Antibody mutations against a phenylalanine-tRNA ligase domain

The target is the FDX-ACB domain of the phenylalanine-tRNA ligase beta subunit from Leptospira biflexa serovar Patoc.

Target sequence: SHFPQGQLDLSLIMNESDPTESFANLVKTLRIPELESVFVQTIFQGESVGEGKKSVTYRFILMSYDKTFTQDRFKELSDRLVETAKSNGYSLR

Starting antibody Fv, numbered sequentially along each chain: VH: EVQLVQSGAEVKKPGASVKVSCKASGYIFLAYATHWVRQAPGQGLEWIGGIAPYRDTTKYRQKFQGRVTMTADTSTSTVYMELSSLRSEDTAVYYCARSLGNVLTIRGFSALDVWGQGTLVTVSS VL: DVQVTQSPSSLSASVGDRVTITCRSSQSIDPGDPESTLSWYLHKPGKAPQLLIYEVSKRASGVPDRFSGSGSGTDFTLTISSLQPEDFATYYCMQSYNGIFTFGQGTKVEIK

Co-folded model of the target and the binder:
């Protein structure tokens, strides 16, 4: 489809040894119909993130194939992704 | 078509406030932040601050902290910048511009890809 | 506070010239940090600024390939390989760091 509706980035703080794909795989189990893709955009380590930690940025491409993506729906999906991260013990950067 | 359309020119006296609007169209308003940049006569571009409407997260340059308030109205896809206690050095063209990034915080926003047409604010006695 | 300095402040050039503008920041850009990056803008009087280069080296949509960006750490360069009549303008770099956007002071490119 060529109806791009939104992009959301979430940066999560985790231990440098934690698998980066765990959160992406968890999100796929939510079966969000508008979620076209989720992938690791970047991984960052540095003083601002903390010793032994990394920041992993996940990019979510949200698409609607049959209607315009609403502000309310975007907020709903974004809130769901944020709460999934929090409830699974990730720190939001 | 992605667009930012700003309110018209303002003439103000020192000590007054000004509120400039920036109406967005052609994109999901909550997915982007809006930043305000000004240019005084003979000067360069100066970033004032920004707002991410998803959770109304704001960040302001320190020199404007306490004088600027940015708000967003999702129902009209409009961002407002209010600057108070105006002085003659606040005379400038004020631009709004959007960026993409982490909607939870203003921190992850990168570049200003679409700009409004600018609003001249003149502060004179 | 992050300081961003452009060089030169102005230059005179002819159509067809190769033009180089540098941008130096007091805060290093760390590759991969989503909260740290650098972009370049073109600004003409009476018009809104226009994004040219984002994420150091990526051209924005519709920007001609004569514009290129490069650099790392604290030092960055905008290059215009063959200056065109429409390129006479003021150019700004902007660093984004921790939610703070800092513009360089600008470089005015004038016709010789």
């Amino acid at each position: 489809s060529h109806f791009p509706q939104g992009q959301l980035d979430l940066s999560l703080i985790m231990n440098e040894s934690d698998p980066t794909e765990s959160f992406a795989n968890l999100v796929k189990t939510l079966r969000i119909p508008e979620l076209e893709s989720v992938f690791v955009q970047t991984i960052f380590q540095g003083e601002s993130v903390g010793e032994g930690k990394k920041s992993v940025t996940y990019r979510f491409i949200l698409m609607s194939y049959d209607k315009t993506f609403t502000q309310d729906r975007f907020k709903e999906l974004s809130d769901r992704l944020v709460e999934t991260a929090k409830s699974n013990g990730y720190s939001l950067r | 078509e992605v667009q930012l359309v700003q309110s018209g020119a303002e003439v103000k006296k020192p000590g007054a406030s000004v509120k400039v609007s920036c109406k967005a169209s052609g994109y999901i308003f909550l997915a982007y932040a809006t930043h305000w940049v000004r240019q005084a006569p003979g000067q360069g571009l100066e970033w004032i601050g920004g707002i991410a409407p998803y959770r109304d997260t704001t960040k302001y340059r320190q020199k404007f902290q306490g004088r600027v308030t940015m708000t967003a109205d999702t129902s009209t896809s409009t961002v407002y910048m209010e600057l108070s206690s105006l002085r003659s050095e606040d005379t400038a063209v004020y631009y709004c511009a959007r960026s993409l990034g982490n909607v939870l915080t203003i921190r992850g926003f990168s570049a200003l890809d679409v700009w409004g047409q600018g609003t001249l604010v003149t502060v004179s006695s | 506070d992050v300081q961003v300095t452009q060089s030169p402040s102005s230059l005179s050039a002819s159509v067809g010239d190769r033009v180089t503008i540098t941008c130096r920041s007091s805060q290093s850009i760390d590759p991969g940090d989503p909260e740290s990056t650098l972009s370049w803008y073109l600004h003409k009087p009476g018009k809104a600024p226009q994004l040219l280069i984002y994420e150091v080296s990526k051209r924005a949509s519709g920007v001609p390939d004569r514009f290129s960006g490069s650099g790392s750490g604290t030092d960055f360069t905008l290059t215009i390989s063959s200056l065109q009549p429409e390129d006479f303008a003021t150019y700004y770099c902007m660093q984004s760091y921790n939610g703070i956007f800092t513009f360089g002071q600008g470089t005015k490119v004038e016709i010789k």

All structures and outcomes described here are computed predictions that no measurement has verified.

1. What does heavy-chain V103S + D113G do to the starting design? Prediction: Predicted affinity rises, and this mutant becomes the incumbent. Val103 in CDR-H3 rests against target Leu8, whereas Ser103 has no stable partner, and position 113 has none before or after. The antibody shifts, bringing heavy-chain Tyr54 against target Val82 and heavy-chain Arg55 into a salt bridge with target Glu83. The benefit may come from this new seating on the target helix.

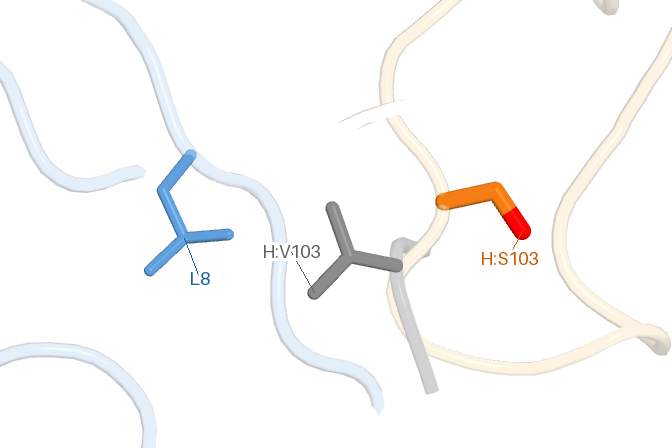
Heavy-chain V103S beside target Leu8, with the old side chain gray, the new one orange and the target blue. Only one of the repeated predictions is pictured each time, with dashes for its possible hydrogen bonds; a bond that most other predictions lack is treated as absent in the text.

2. How does heavy-chain L100Q with light-chain E35D + N98Y fare? Prediction: Computed affinity is about the same, and the incumbent stays. Light-chain Tyr98 hydrogen-bonds to target Ser48 and Arg93, where the shorter asparagine only grazes Ser48. Light-chain Asp35 preserves the salt bridge to target Arg93, and heavy-chain position 100 has no lasting contact either way. The added bonds bring no evident net gain.

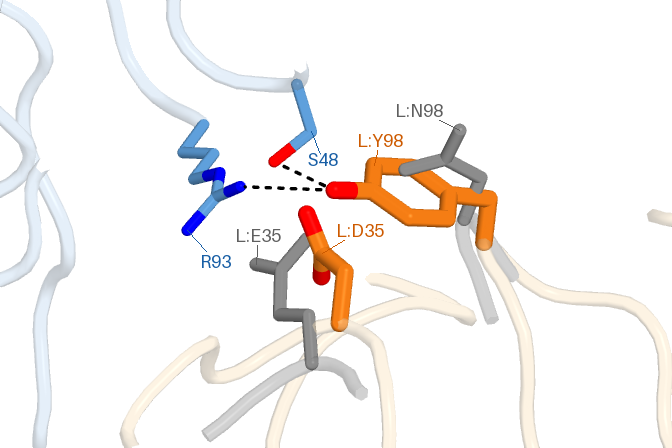
Light-chain E35D + N98Y with target Ser48 and Arg93.

3. What follows from heavy-chain I28T with light-chain N98K? Prediction: Expected affinity hardly moves, so neither mutation is kept. Heavy-chain Ile28 lies against target Phe69 and Phe74, while the smaller, more polar threonine retains only Phe74. Light-chain Lys98, like asparagine, merely brushes target Ser48. New CDR-H3 hydrogen bonds to the target backbone may offset the lost packing.

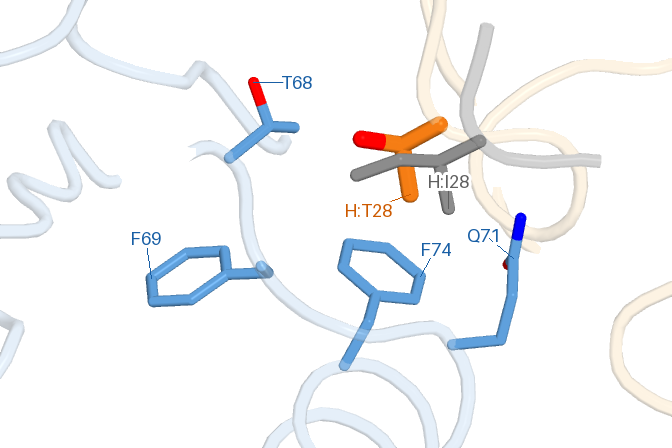
Heavy-chain I28T near target Phe69, Gln71 and Phe74.

4. Does heavy-chain F29L + R107Y with light-chain Y97R alter binding? Prediction: The mutant is modelled to bind much like the incumbent, which remains. Heavy-chain Tyr107 removes a positive charge near target Arg93 but scarcely reaches that residue. Heavy-chain position 29 loses its backbone hydrogen bond to target Gln71, and light-chain position 97 loses a faint contact with target Ser48. Relief of repulsion may be balanced by these losses.

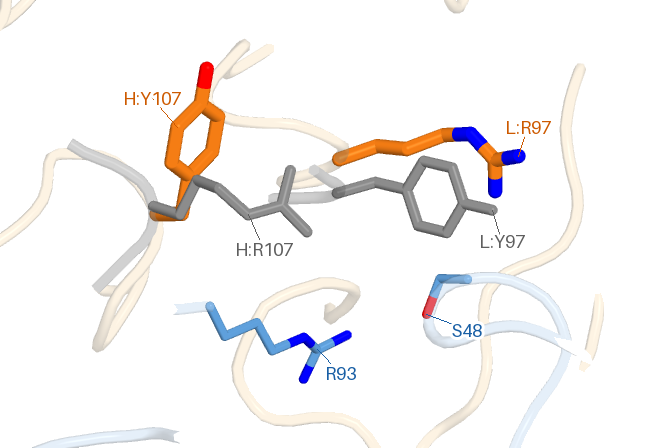
Heavy-chain R107Y and light-chain Y97R with target Ser48 and Arg93.

5. What about heavy-chain R55H with light-chain D30Y + E35Q? Prediction: Predicted affinity holds level, leaving the incumbent in place. Heavy-chain His55 gives up arginine's salt bridges to target Asp79 and Glu83. On the light chain, Tyr30 extends from target Phe44 to Ser48, and Gln35 replaces the salt bridge to target Arg93 with hydrogen bonds. Neutral contacts appear able to compensate for charge pairs here.

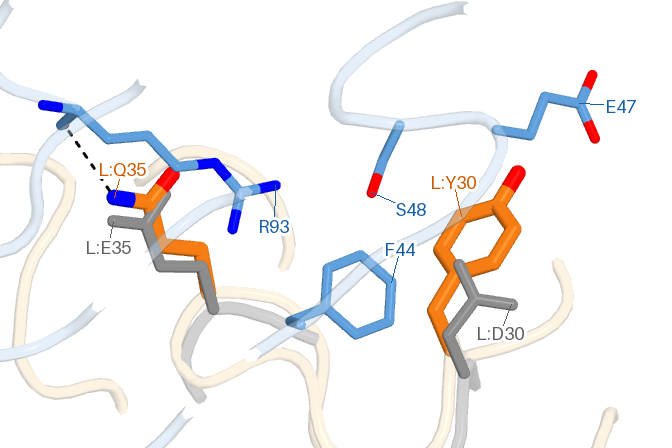
Light-chain D30Y + E35Q near target Phe44, Ser48 and Arg93.

6. How does heavy-chain A31I + R107D with light-chain E35W compare? Prediction: The combination is computed to be neutral and is set aside. Heavy-chain Ile31 adds target Leu8 to alanine's contact with Phe74. Light-chain Trp35 lies against target Ser11 and Arg93 but cannot form glutamate's salt bridge. Heavy-chain Asp107, although opposite in charge to target Arg93, hardly engages it and supplies no replacement.

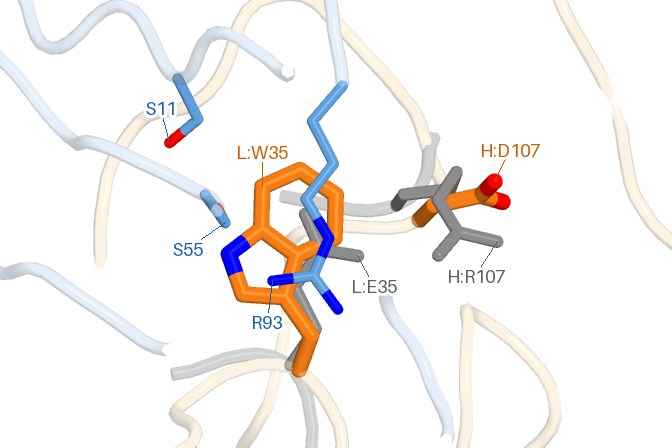
Light-chain E35W and heavy-chain R107D near target Ser11 and Arg93.

7. What happens with heavy-chain F29N + L104Y and light-chain E35Y? Prediction: Little change in affinity is expected, and the incumbent stands. Heavy-chain Leu104 touches target Leu8 and Phe74, whereas Tyr104 reaches target Leu10, Ser78, Val82 and Leu92 and hydrogen-bonds to Asp79 and the Asp9 backbone. The antibody shifts, however, and heavy-chain Leu30 loses its packing on the target helix. Heavy-chain Asn29 lacks the backbone bond to target Gln71, and light-chain Tyr35 lacks the salt bridge to target Arg93, so gains and losses plausibly cancel.

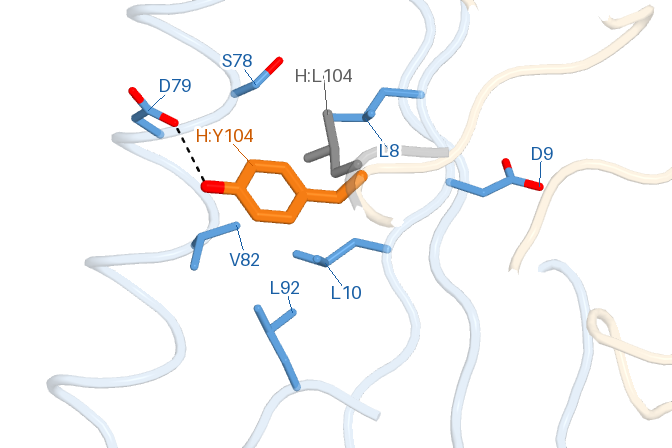
Heavy-chain L104Y among target Leu8, Leu10, Ser78, Asp79, Val82 and Leu92.

8. What is the effect of heavy-chain A31G with light-chain E35D + N98Y? Prediction: This mutant is predicted to bind more tightly and becomes the incumbent. Light-chain Tyr98 again hydrogen-bonds to target Ser48 and Arg93, and Asp35 keeps its salt bridge. Heavy-chain Gly31 largely withdraws from target Phe74, while heavy-chain Asn102 pairs backbone to backbone with target Asp9 and heavy-chain Leu104 gains target Leu10. Mutant 2 has the same light-chain mutations without a gain, suggesting that the heavy-chain context matters.

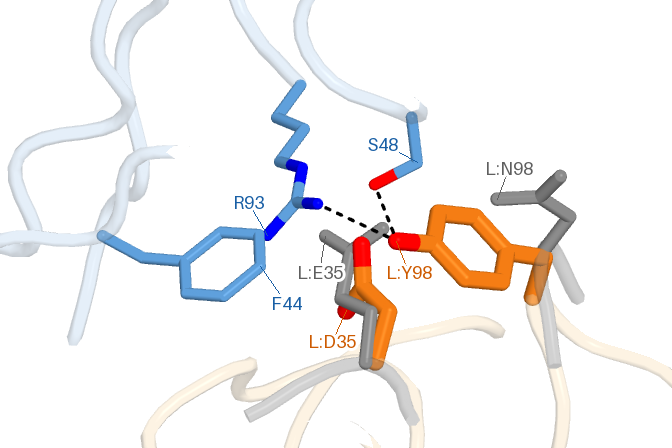
Light-chain E35D + N98Y with target Phe44, Ser48 and Arg93.

9. Where does heavy-chain G31A + G113A with light-chain V56A lead? Prediction: Predicted affinity falls, and the incumbent stays. Heavy-chain Ala31 restores a methyl group against target Phe74, while the other mutated positions have no persistent target contact before or after. Heavy-chain Asn102 loses its backbone pairing with target Asp9, and heavy-chain Arg107 loses its hold on target Arg93. An indirect disturbance of CDR-H3 is possible, though no single mutation can be blamed.

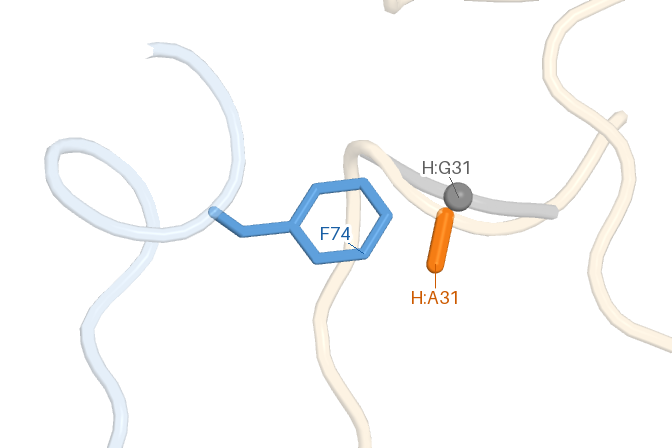
Heavy-chain G31A beside target Phe74.

10. How does binding respond to heavy-chain L104T with light-chain D35E? Prediction: The pair is expected to reduce affinity and is dropped. Heavy-chain Leu104 spans target Leu8, Leu10, Phe74 and Ser78, but threonine reaches only Leu8 and Phe74. Heavy-chain Tyr54 and Arg55 also lose helix contacts. Because light-chain Glu35 keeps the salt bridge to target Arg93, the likelier cause is a short, polar side chain underfilling a largely hydrophobic site.

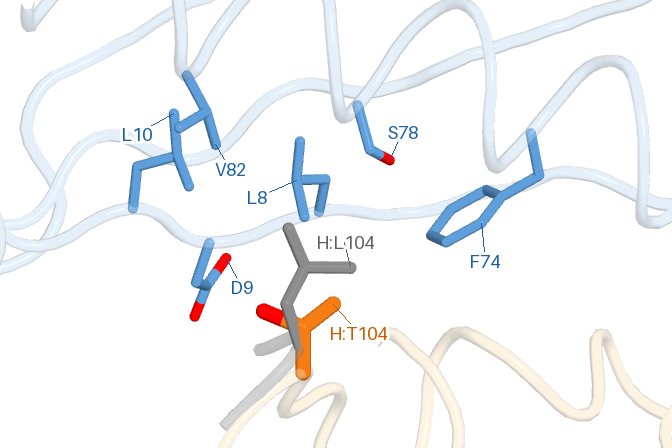
Heavy-chain L104T among target Leu8, Leu10, Phe74 and Ser78.

11. What comes of heavy-chain N102W + S103Y with light-chain D33L? Prediction: The mutant is predicted to bind more weakly than the incumbent and is not kept. Heavy-chain Trp102 reaches target Phe74 but forfeits asparagine's hydrogen bond to the Gln7 backbone. Heavy-chain Tyr103 presses on target Asp9, which serine only skims. Light-chain Leu33 adds packing but loses the salt bridge to target Arg93. Heavy-chain Leu104 also leaves target Phe74, so crowding and the missing charge could both contribute.

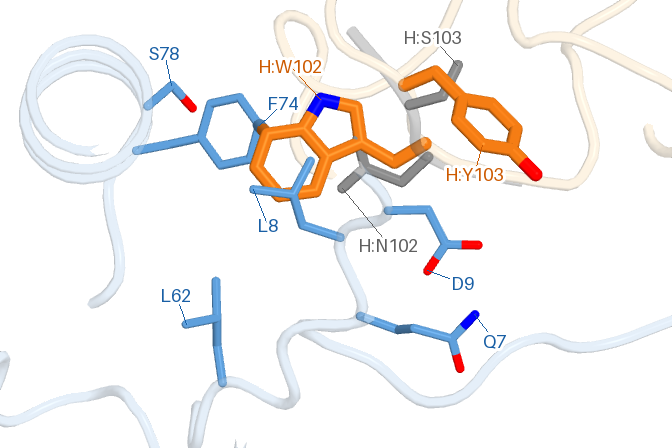
Heavy-chain N102W + S103Y near target Gln7, Leu8, Asp9 and Phe74.

12. What does heavy-chain F29I + S103F do? Prediction: It is computed to be unfavorable, so the incumbent remains. Phe103 replaces serine's glancing contacts with packing against target Asp9 and Thr57. Heavy-chain positions 29 and 30 both lose their backbone hydrogen bonds to target Gln71, as nearby residues pick up the target's N-terminal segment. A nonpolar ring on polar residues may be poor compensation for loosening CDR-H1 from the helix.

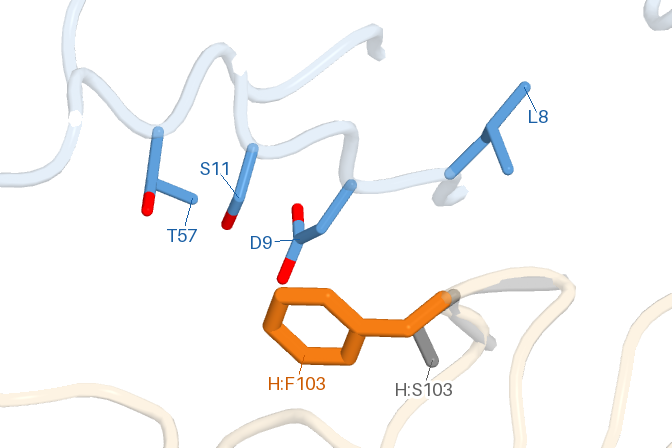
Heavy-chain S103F near target Asp9 and Thr57.

13. How does heavy-chain S103D + L104W with light-chain D33M turn out? Prediction: Predicted affinity falls sharply, and the mutant is discarded. Heavy-chain Asp103 finds no stable partner and may be repelled by target Asp9. Heavy-chain Trp104 hydrogen-bonds to that residue's backbone but loses leucine's packing on target Leu10 and Phe74, suggesting a poor fit. Light-chain Met33 stays on target Phe44 without the salt bridge to Arg93. These possible costs cannot be separated.

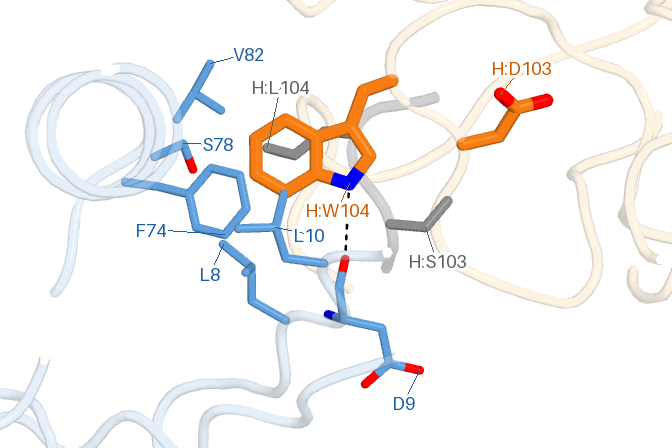
Heavy-chain S103D + L104W among target Leu8, Asp9, Leu10, Phe74 and Ser78.

14. What about heavy-chain N102M with light-chain I29V + D30P? Prediction: These mutations are expected to enhance affinity, and the mutant becomes the incumbent. Heavy-chain Met102 trades asparagine's hydrogen bond to target Gln7 for broader packing, adding Gly6 and Phe74 while retaining backbone pairing with Asp9. Light-chain Pro30 sits on target Phe44 as aspartate does, and position 29 stays out of contact. Light-chain Tyr98 loses its bond to target Arg93. Proline may stiffen CDR-L1, but the gain cannot be assigned to any one mutation.

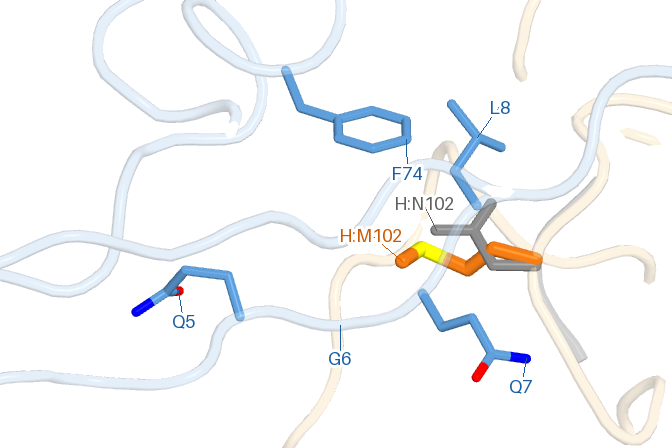
Heavy-chain N102M with target Gly6, Gln7, Leu8 and Phe74.

15. Does heavy-chain F29L + M102G + R107S change matters? Prediction: Modelled affinity is essentially unchanged, and the incumbent stays. Gly102 sheds methionine's packing but pairs with the target backbone at both Gln7 and Asp9. Ser107 removes both repulsion and packing at target Arg93, and Leu29 loses the backbone bond to target Gln71. Backbone pairing may help make up for the missing side chain at heavy-chain position 102.

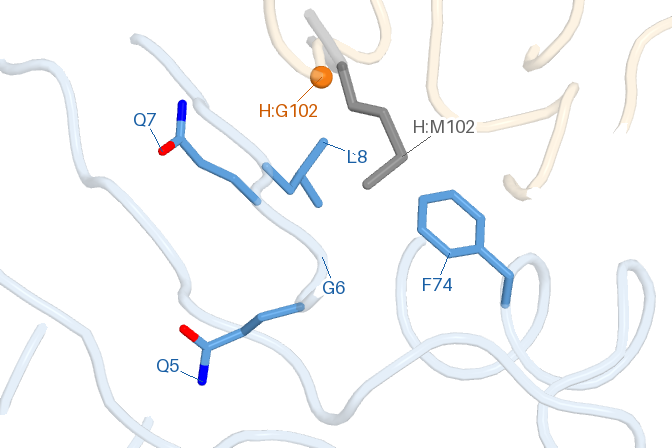
Heavy-chain M102G near target Gly6, Gln7, Leu8 and Phe74.

16. What results from heavy-chain G31A with light-chain T37S? Prediction: The pair is computed to be neutral and is not carried forward. Heavy-chain Ala31 regains target Phe74, while heavy-chain Met102 loses both that contact and its backbone bond to target Asp9. Light-chain position 37 stays clear of the target. Heavy-chain positions 31 and 102 may be alternative ways of covering the same aromatic ring.

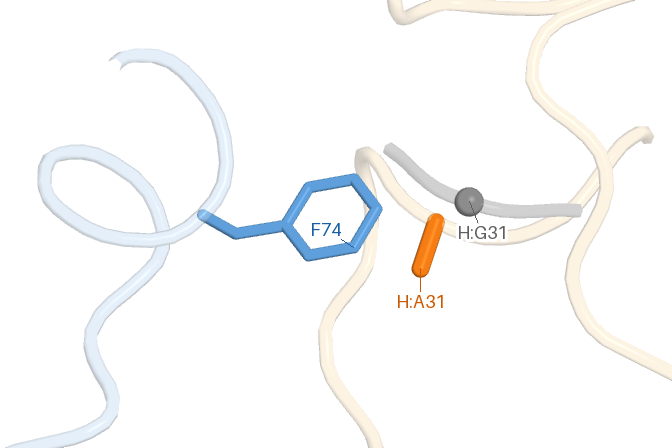
Heavy-chain G31A next to target Phe74.

17. How does heavy-chain R55F + M102Q compare? Prediction: Predicted affinity roughly matches that of the incumbent, which is retained. Phe55 exchanges the salt bridges to target Asp79 and Glu83 for hydrophobic contact with Val82 and Leu92. Gln102 keeps target Leu8, Phe74 and the Asp9 backbone pairing, and its amide bonds to the Gln7 backbone. Each position seems to accept either polar or nonpolar chemistry.

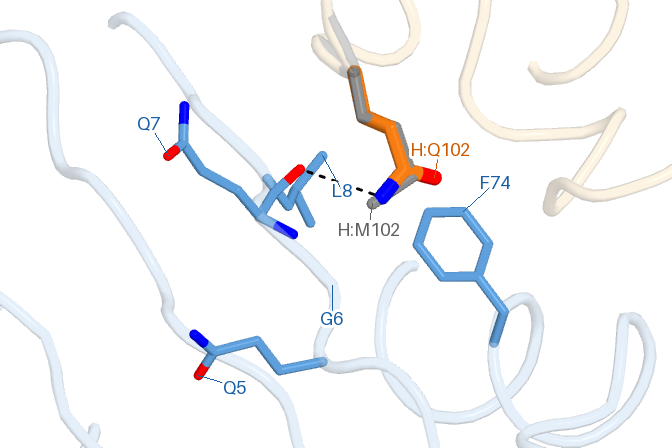
Heavy-chain M102Q with target Gln7, Leu8 and Phe74.

18. What happens with heavy-chain R55F + M102G + G113A? Prediction: Expected affinity is about level, and the incumbent holds. Phe55 again leaves the target's acidic residues for Val82 and Leu92. Gly102 retains only the backbone bond to target Asp9, and Ala113, like glycine, has no steady partner. The contacts do not explain why losing methionine's packing carries no clear cost.

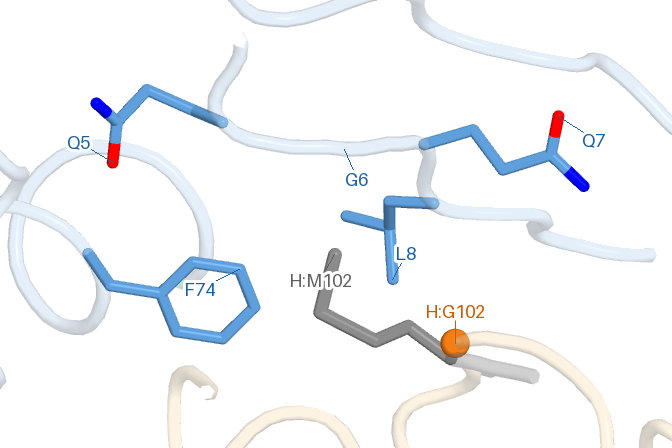
Heavy-chain M102G beside target Gly6, Gln7, Leu8 and Phe74.

Mutant 14 is the best design overall and is predicted to bind far more tightly than the start, with a confidently modelled interface. It carries heavy-chain A31G + N102M + V103S + D113G and light-chain I29V + D30P + E35D + N98Y.

Final sequence: VH: EVQLVQSGAEVKKPGASVKVSCKASGYIFLGYATHWVRQAPGQGLEWIGGIAPYRDTTKYRQKFQGRVTMTADTSTSTVYMELSSLRSEDTAVYYCARSLGMSLTIRGFSALGVWGQGTLVTVSS VL: DVQVTQSPSSLSASVGDRVTITCRSSQSVPPGDPDSTLSWYLHKPGKAPQLLIYEVSKRASGVPDRFSGSGSGTDFTLTISSLQPEDFATYYCMQSYYGIFTFGQGTKVEIK

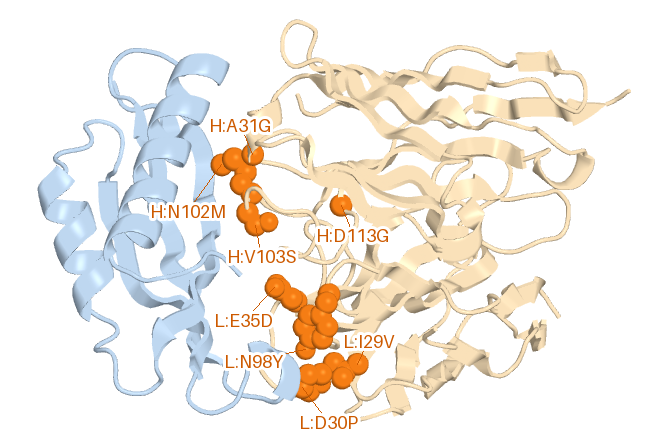
The final complex, with the target pale blue, the antibody pale orange and side chains that differ from the start as orange spheres.

What does this target want from a binder? Every mutant combines mutations, so preferences at single positions are inferences. Along the target helix, the predictions favor hydrophobic heavy-chain Ile28 and Leu30 around target Phe74, CDR-H1 backbone bonds to target Gln71, and heavy-chain Tyr54 packing and hydrogen-bonding at target Asp79. Heavy-chain position 55 can offer either arginine's salt bridges or phenylalanine's packing.

At the target strand from Gly6 to Leu10, they favor backbone pairing through heavy-chain position 102, where methionine, glutamine and glycine all appear in comparable designs, followed by a small serine at 103 and a leucine at 104 that bridges strand and helix. From the light chain, they favor Pro30 on target Phe44, Tyr98 at target Ser48, and acidic residues at 33 and 35 facing target Arg93, although 35 tolerates neutral replacements.

The predictions disfavor combinations that put aromatic or acidic residues at heavy-chain 103, put threonine or tryptophan at heavy-chain 104, or make light-chain 33 hydrophobic. Extra bulk often adds local contacts while displacing others, so the favored designs keep the helix, the strand and Arg93 of the target engaged together.